# Fitting a minibinder to a Scytonema acyltransferase

How can a small protein cover a surface that mixes exposed strand backbone, oily and aromatic side chains, and charged groups? Each calls for a different partner, and any polar group that loses its water needs something in return. This site belongs to an acyltransferase from an unclassified Scytonema, and the binder has 68 residues. All structures and outcomes here are computational predictions, not measurements, so experiments could show different effects on binding.

Target sequence: MLLLDASKAGNKISLGDDVWLYDNVRLTGDGINARISIKEEVTLDRGTDIKAHDSGWVEIGRRTYVGPYCCFAGPGHIKIGEECMIASHTGIYANNHNFADLTRPMKSQGVTSKGIVIENDCWLGTGVKVLDGVRIGCGSVIGAGAVVTKDIPPYSIAVGVPARVIAQRGDN

Starting binder, the current lead at the outset: GVVILTSEQWRQLMEAMKKAMKKQAEENGSKDPRQGFGSDEFFAFEEEMFEAFEDEDFDFEKLMELAR

Structure prediction before any mutation:
């Protein structure tokens, strides 16, 4: 079952032309003034869950494919460019939980966010995790299972946990 | 070290990986171009391809054979 939920407080979900939403896709604008913008010819495959929260936004550029069971979560902004291939079970998490106060539960210590940018023509392998504050430069490939904790230059191949660049196009 | 590919080597590698992904989708029976990518979401670098980048005697032709 498809769920589009942005019914309150200025939250908005925008879908471009020829967008394909498969089974159990969930788009949620939560809190106040959250936005999700899915541009034309984007495919969101089954079970993918995208949540924008409190003045945060998620934008997915035209002709990008998002595989099954991906999770994109704010409150930080998430921008995914055009022509990207995001494989299954990819997580893009634009948030960090504070935990320094040992006298209180971590959940009670608040969240910070910087945002995430995936530039055009990137290929993220299955099970990739992209952490808050990361920019992945255009034309880059991220190997399956990698955890991206730092920026990736354009036209690069990065793999591992934490992801490391192992190859680049020489005239970058 | 980081392997530096020429622009032509980069283009050839990207084309080979894209073609392999599309071929695998066709073998899984997808007839919808958009569904083909969905069915083929598991394309990942095989360990042998990672090892090719780490080899001190990097061999692009060996890498291309693995990408196919």
């Amino acid at each position: 079952m498809l769920l589009l939920d942005a019914s309150k407080a200025g939250n908005k979900i925008s879908l471009g032309d020829d967008v394909w939403l498969y089974d159990n896709v969930r788009l949620t604008g939560d809190g106040i003034n959250a936005r999700i913008s899915i541009k034309e010819e984007v495919t969101l495959d089954r079970g993918t869950d995208i949540k924008a929260h409190d003045s945060g936004w998620v934008e997915i550029g035209r002709r990008t494919y998002v595989g099954p069971y991906c999770c994109f979560a704010g409150p930080g902004h998430i921008k995914i460019g055009e022509e990207c291939m995001i494989a299954s079970h990819t997580g893009i998490y634009a948030n960090n939980h504070n935990f320094a106060d040992l006298t209180r539960p971590m959940k009670s210590q608040g969240v910070t966010s910087k945002g995430i940018v995936i530039e055009n023509d990137c290929w993220l392998g299955t099970g990739v995790k992209v952490l808050d504050g990361v920019r992945i430069g255009c034309g880059s490939v991220i190997g399956a299972g990698a955890v991206v904790t730092k920026d990736i230059p354009p036209y690069s191949i990065a793999v591992g946990v934490p992801a490391r660049v192992i190859a680049q196009r020489g005239d970058n | 070290g980081v392997v530096i590919l020429t622009s032509e080597q980069w283009r050839q590698l990207m084309e080979a990986m894209k073609k392999a992904m599309k071929k695998q989708a066709e073998e899984n029976g997808s007839k919808d171009p958009r569904q083909g990518f969905g069915s083929d979401e598991f394309f990942a670098f095989e360990e042998e391809m990672f090892e090719a980048f780490e080899d001190e005697d990097f061999d692009f032709e060996k890498l291309m054979e693995l990408a196919r």

## Thr6Gln and Glu41Asn

What follows from pairing Thr6Gln, in a binder loop, with Glu41Asn, in helix 3? The variant ranks lower than the current lead and is set aside. The original residues only graze target Arg169 and Pro68, respectively, and the variant cannot be placed reliably. Such faint contacts explain little, and neither substitution can be singled out.

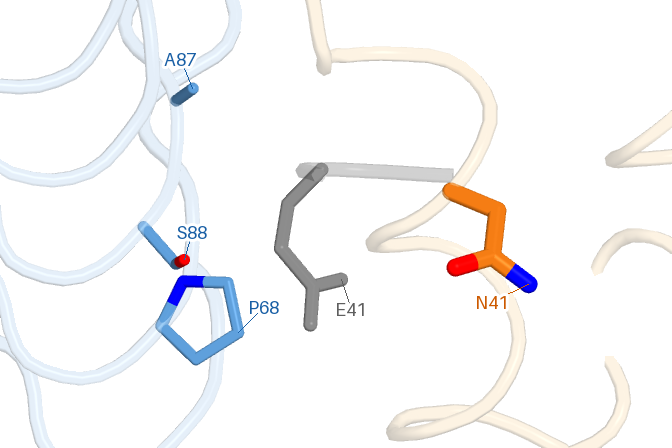
Glu41Asn, laid onto the earlier pose near target Pro68, Ala87 and Ser88, with the old side chain gray, the new one orange and target residues blue. Here and below, any dashes link polar atoms that lie close in one sampled model; the text counts only contacts that most of the models share.

## Leu5Phe

How does Leu5Phe fare in the binder's strand? The modelled interface deteriorates sharply, so leucine stays. Leu5 forms backbone hydrogen bonds with target Gln168 and Gly170, whereas the variant has no dependable pose. Phenylalanine offers the same backbone groups, which suggests that its larger ring disturbs the strand pairing.

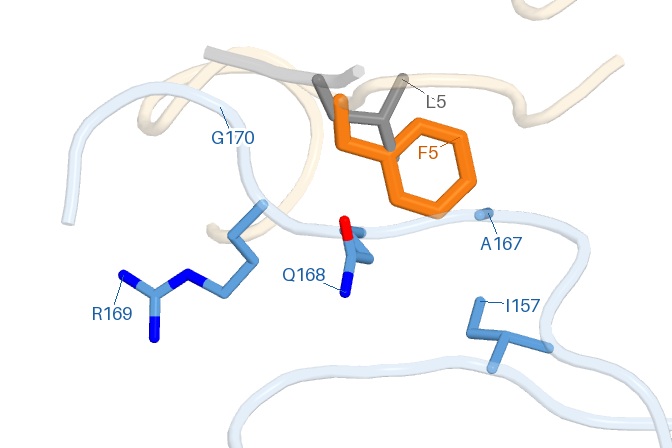
Leu5Phe beside target Ile157, Gln168, Arg169 and Gly170.

## Phe53Leu

What does Phe53Leu do in helix 3? It is expected to make a much stronger binder, which becomes the current lead. Phe53 rests against target Ile157, Ile166 and Ala167; leucine keeps the latter two, and the pose shifts.

Binder Val2 now reaches target Ile166, while binder Arg34 meets target Tyr65 and hydrogen-bonds to the Arg63 backbone. Some packing by binder Met21, Phe37 and Phe45 is lost. The smaller side chain may let the whole binder settle more comfortably.

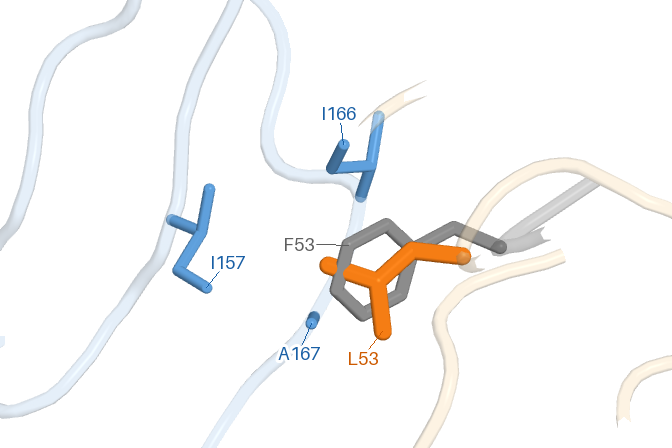
Phe53Leu against target Ile157, Ile166 and Ala167.

## Ser7Asp

Does Ser7Asp, in helix 1, change the prediction? The ranking is essentially level, and serine stays. Its hydrogen bond to target Asp171 gives way to packing and a salt bridge with target Arg169, apparently an even exchange of polar partners.

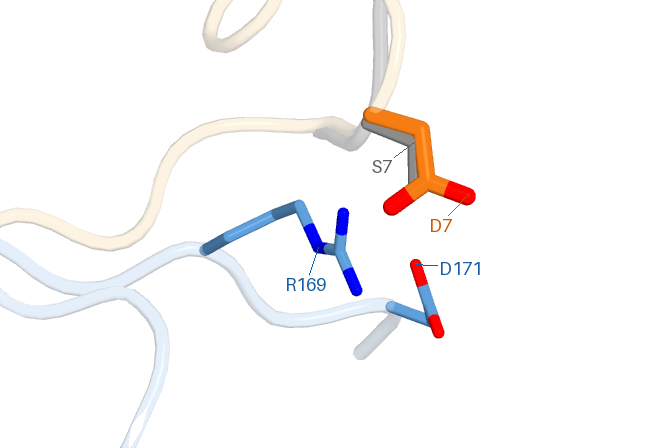
Ser7Asp near target Arg169 and Asp171.

## Asp32Arg

What happens when Asp32Arg reverses a charge in a binder loop? The variant underperforms badly in silico and is dropped. Asp32 only brushes target Thr43 and Tyr65. Arginine lies against target Tyr22 and forms a salt bridge with Asp45, but also approaches the positive Arg46.

Meanwhile, binder Arg34 loses its hold on target Thr43, Arg63 and Tyr65. Repulsion and this rearrangement plausibly outweigh the new contacts.

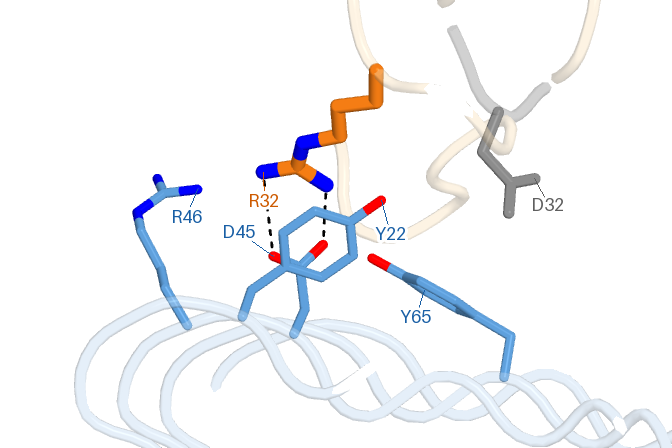
Asp32Arg, with the old binder laid onto the new pose, near target Tyr22, Asp45, Arg46 and Tyr65.

## Met17Arg

Where does Met17Arg, in helix 1, leave the design? It ranks far lower, so methionine remains. Met17 leans on target Trp123, while the arginine variant finds no reliable placement. Arginine can stack on aromatic rings, but here its charge may be too costly to shield from water.

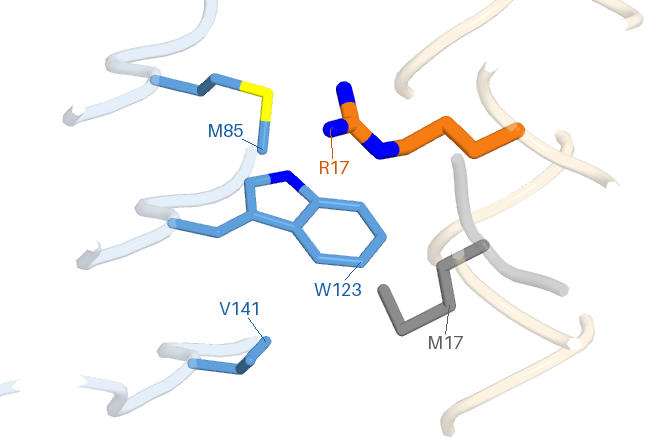
Met17Arg near target Met85, Trp123 and Val141.

## Glu54Trp

How does Glu54Trp play out in helix 3? This is expected to be a weaker binder and is not kept. Glu54 forms a salt bridge with target Arg164 and touches Ile166. Tryptophan gives up the bridge and lies against Val159 and Ile166. Either the lost charge pair or the added bulk could be responsible.

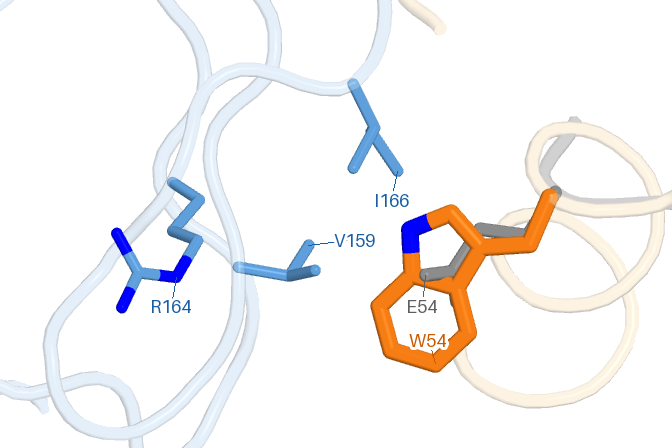
Glu54Trp beside target Val159, Arg164 and Ile166.

## Ile4Val and Leu13Glu

What comes of Ile4Val in the strand together with Leu13Glu in helix 1? The pair is computed to be highly unfavorable and is discarded. Ile4 skims target Gln168 and Gly170, and Leu13 skims target Ile157; the variant's pose is uncertain. A charge at position 13 could disrupt the binder's own packing, although neither substitution is tested alone.

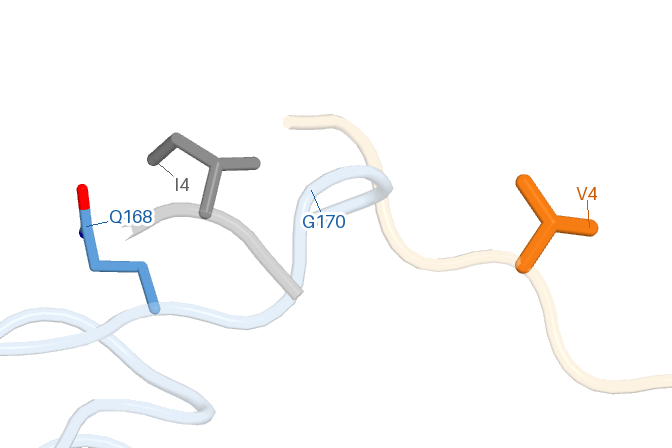
Ile4Val, laid onto the earlier pose, near target Gln168 and Gly170.

## Phe37Arg and Glu54Leu

What if Phe37Arg in helix 2 accompanies Glu54Leu in helix 3? The modelled interface deteriorates greatly, and the current lead stands. Phe37 nestles among target Met85, Ala87, Trp123 and Leu124, but arginine makes no lasting contact. Leu54 keeps target Ile166 without the Arg164 salt bridge. Binder Arg34 and Gln35 also lose hydrogen bonds. Leaving a hydrophobic patch uncovered is a likely cost, though this trial cannot separate the substitutions.

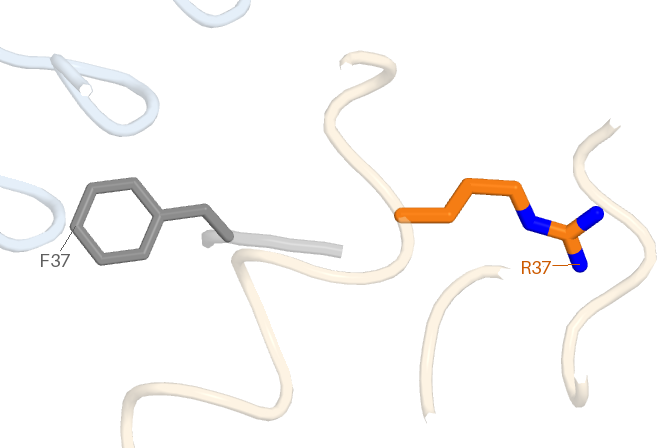
Phe37Arg, with the old binder laid onto the new pose and no target residue close enough to draw.

## Glu54Leu

What does Glu54Leu do alone? It ranks about the same, and glutamate stays. Leucine again touches target Ile166 and forgoes the bridge to Arg164, so that bridge appears dispensable. This points to Phe37Arg as the cause of the previous decline, and to size or shape as tryptophan's problem at position 54.

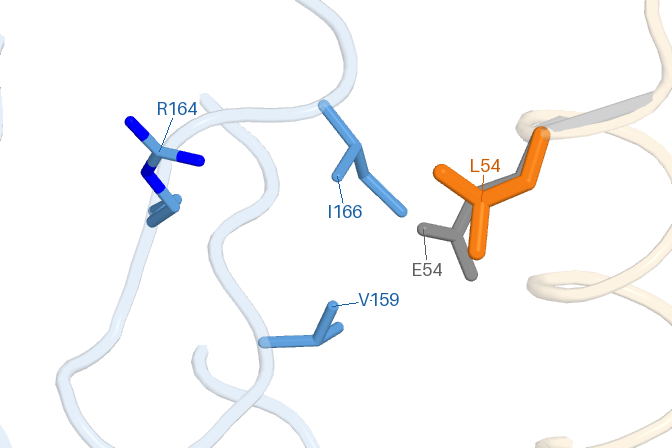
Glu54Leu beside target Val159, Arg164 and Ile166.

## Phe37Ile

How does helix 2 respond to Phe37Ile? The variant outperforms the current lead in silico and replaces it. Isoleucine retains the ring's contacts with target Ala87 and Trp123, trading Met85 and Leu124 for Tyr65. Binder Met21 and Phe42 move onto target Trp123 as binder Lys18 leaves it. A compact hydrophobic side chain probably covers the patch while making room for its neighbors.

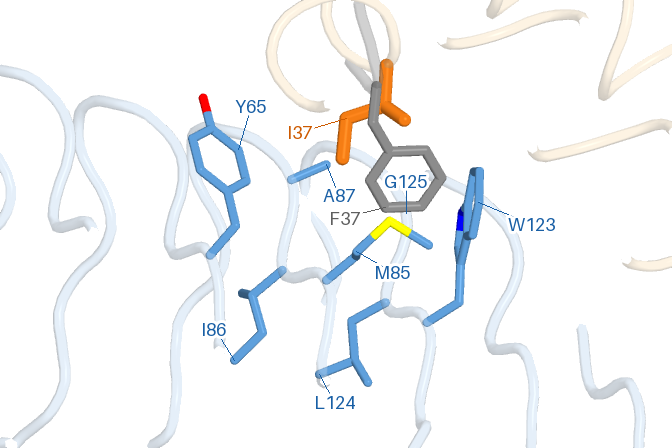
Phe37Ile among target Tyr65, Met85, Ala87, Trp123 and Leu124.

## Leu5Val and Leu53His

What results from Leu5Val in the strand plus Leu53His in helix 3? The variant is expected to be a far weaker binder, so both leucines remain. Leu5 pairs its backbone with target Gln168 and Gly170, and Leu53 covers target Ile166 and Ala167; afterward, no trustworthy pose emerges. Valine may fit poorly, or polar histidine may clash with its oily surroundings, but their effects cannot be separated.

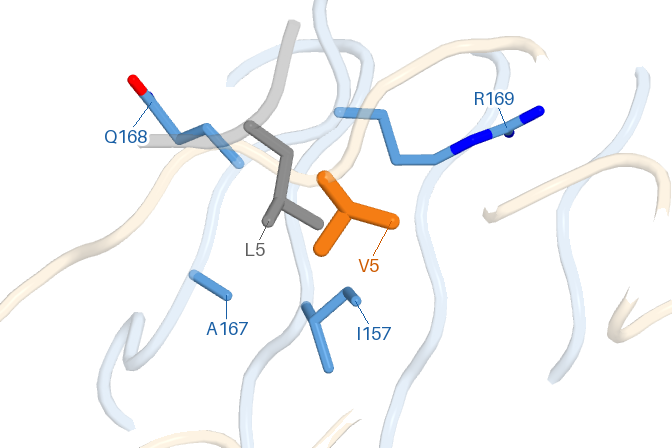
Leu5Val near target Ile157, Ala167, Gln168 and Arg169.

## Glu46Met and Glu54Gln

What is the effect of Glu46Met and Glu54Gln, both in helix 3? The modelled interface improves, making this the current lead. Glu46 hydrogen-bonds to the backbone of target Ala144, whereas methionine merely grazes target Val141. Gln54 still touches target Ile166 and replaces the Arg164 salt bridge with a hydrogen bond.

Binder Met17, Lys18 and Leu53 gain packing on target Val141, Trp123 and Ile157, respectively. Removing charge near hydrophobic surface may help, but neither substitution can take sole credit.

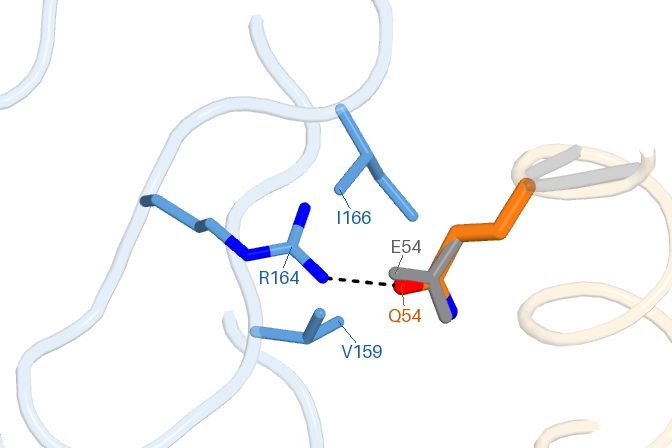
Glu54Gln beside target Val159, Arg164 and Ile166.

## Lys18Arg

Does Lys18Arg matter in helix 1? The modelled interface is about as good as before, and lysine stays. Lys18 lies along target Trp123, which arginine only brushes, and binder Leu53 slips off target Ile157. Either long, positive side chain seems acceptable here.

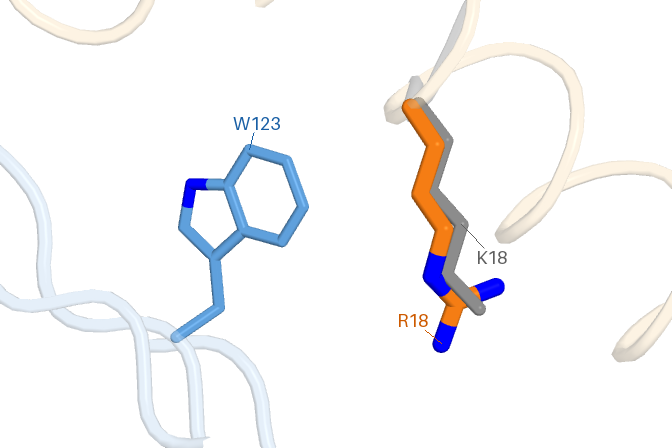
Lys18Arg next to target Trp123.

## Lys18Arg and Gln35Arg

And Lys18Arg combined with Gln35Arg in helix 2? The pair performs much like the current lead in silico and is not adopted. Arg18 rests on target Trp123, as lysine does. Gln35 hydrogen-bonds to target Tyr22 and Asp45 and touches Tyr65; arginine contacts both rings and forms a salt bridge with Asp45. The charge pair seems to offer no more than the hydrogen bonds it replaces.

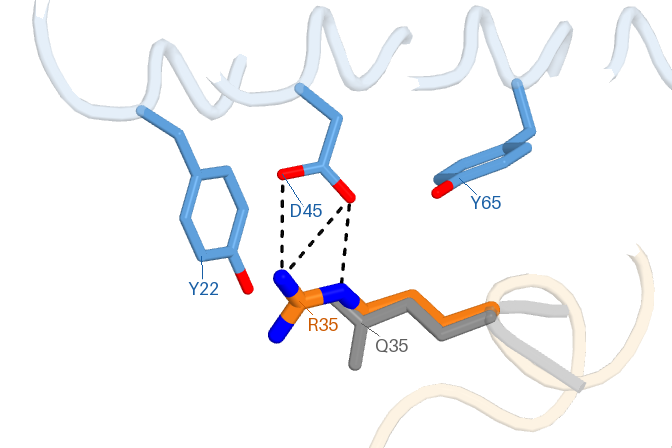
Gln35Arg among target Tyr22, Asp45 and Tyr65.

## Ile4Lys and Thr6Ser

How do Ile4Lys in the strand and Thr6Ser in the adjoining loop fare? They are computed to be roughly neutral and are left out. Where Ile4 skims target Gln168 and Gly170, lysine hydrogen-bonds to Gln168. Serine, like threonine, hardly reaches target Arg169. Water may compete for the new bond, limiting its value.

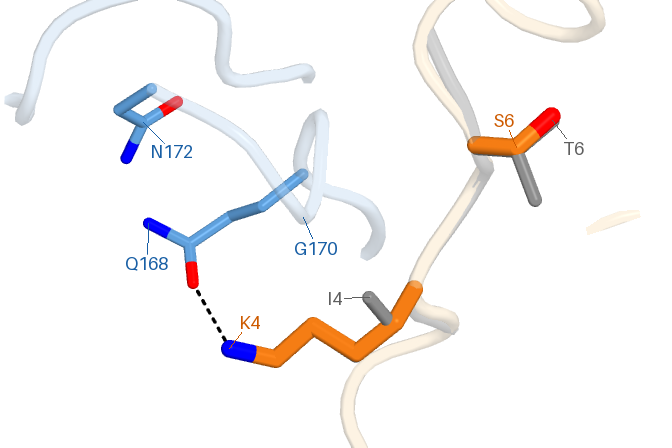
Ile4Lys and Thr6Ser near target Gln168, Gly170 and Asn172.

## Ile4Lys

What about Ile4Lys by itself? The ranking again holds steady, so isoleucine stays. Lysine now only grazes target Gln168, without the hydrogen bond or isoleucine's faint contact with Gly170. This side chain appears to contribute little to the interface.

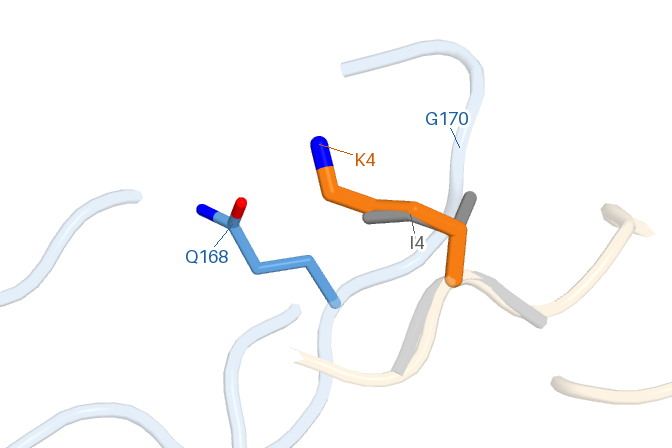
Ile4Lys near target Gln168 and Gly170.

## The resulting design

The best design carries Phe37Ile, Glu46Met, Phe53Leu and Glu54Gln. It ranks far higher than the start, and its interface is predicted with confidence.

Final binder sequence: GVVILTSEQWRQLMEAMKKAMKKQAEENGSKDPRQGIGSDEFFAFMEEMFEALQDEDFDFEKLMELAR

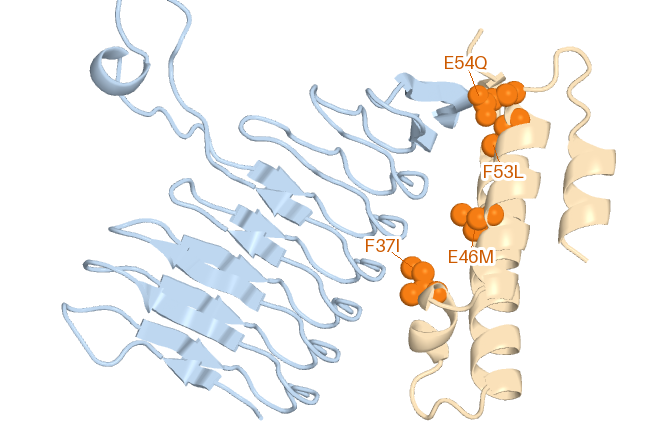
The final complex, with the target pale blue, the binder pale orange and side chains that differ from the start as orange spheres.

## What does this target want from a binder?

The predictions favor a short strand in which binder Val3 and Leu5 pair their backbones with target Ile166, Gln168 and Gly170. Beside it, binder Trp10, Phe50 and Leu53 cover the hydrophobic surface around target Ile157, while binder Met17, Met21, Ile37 and Phe42 gather on target Trp123. At binder positions 37 and 53, branched aliphatic side chains are preferred to phenylalanine.

Polar contacts complete the fit: binder Arg34 hydrogen-bonds to target Thr43 and the Arg63 backbone, and binder Gln35 to target Tyr22 and Asp45. The binder's neutral Met46 and Gln54 are favored together, while its positions 4, 7, 18 and 35 tolerate the charged alternatives tried.

The predictions argue against phenylalanine at binder position 5, tryptophan at 54, and arginine at 17, 32 or 37. Overall, they favor well-fitted hydrophobic packing over added salt bridges.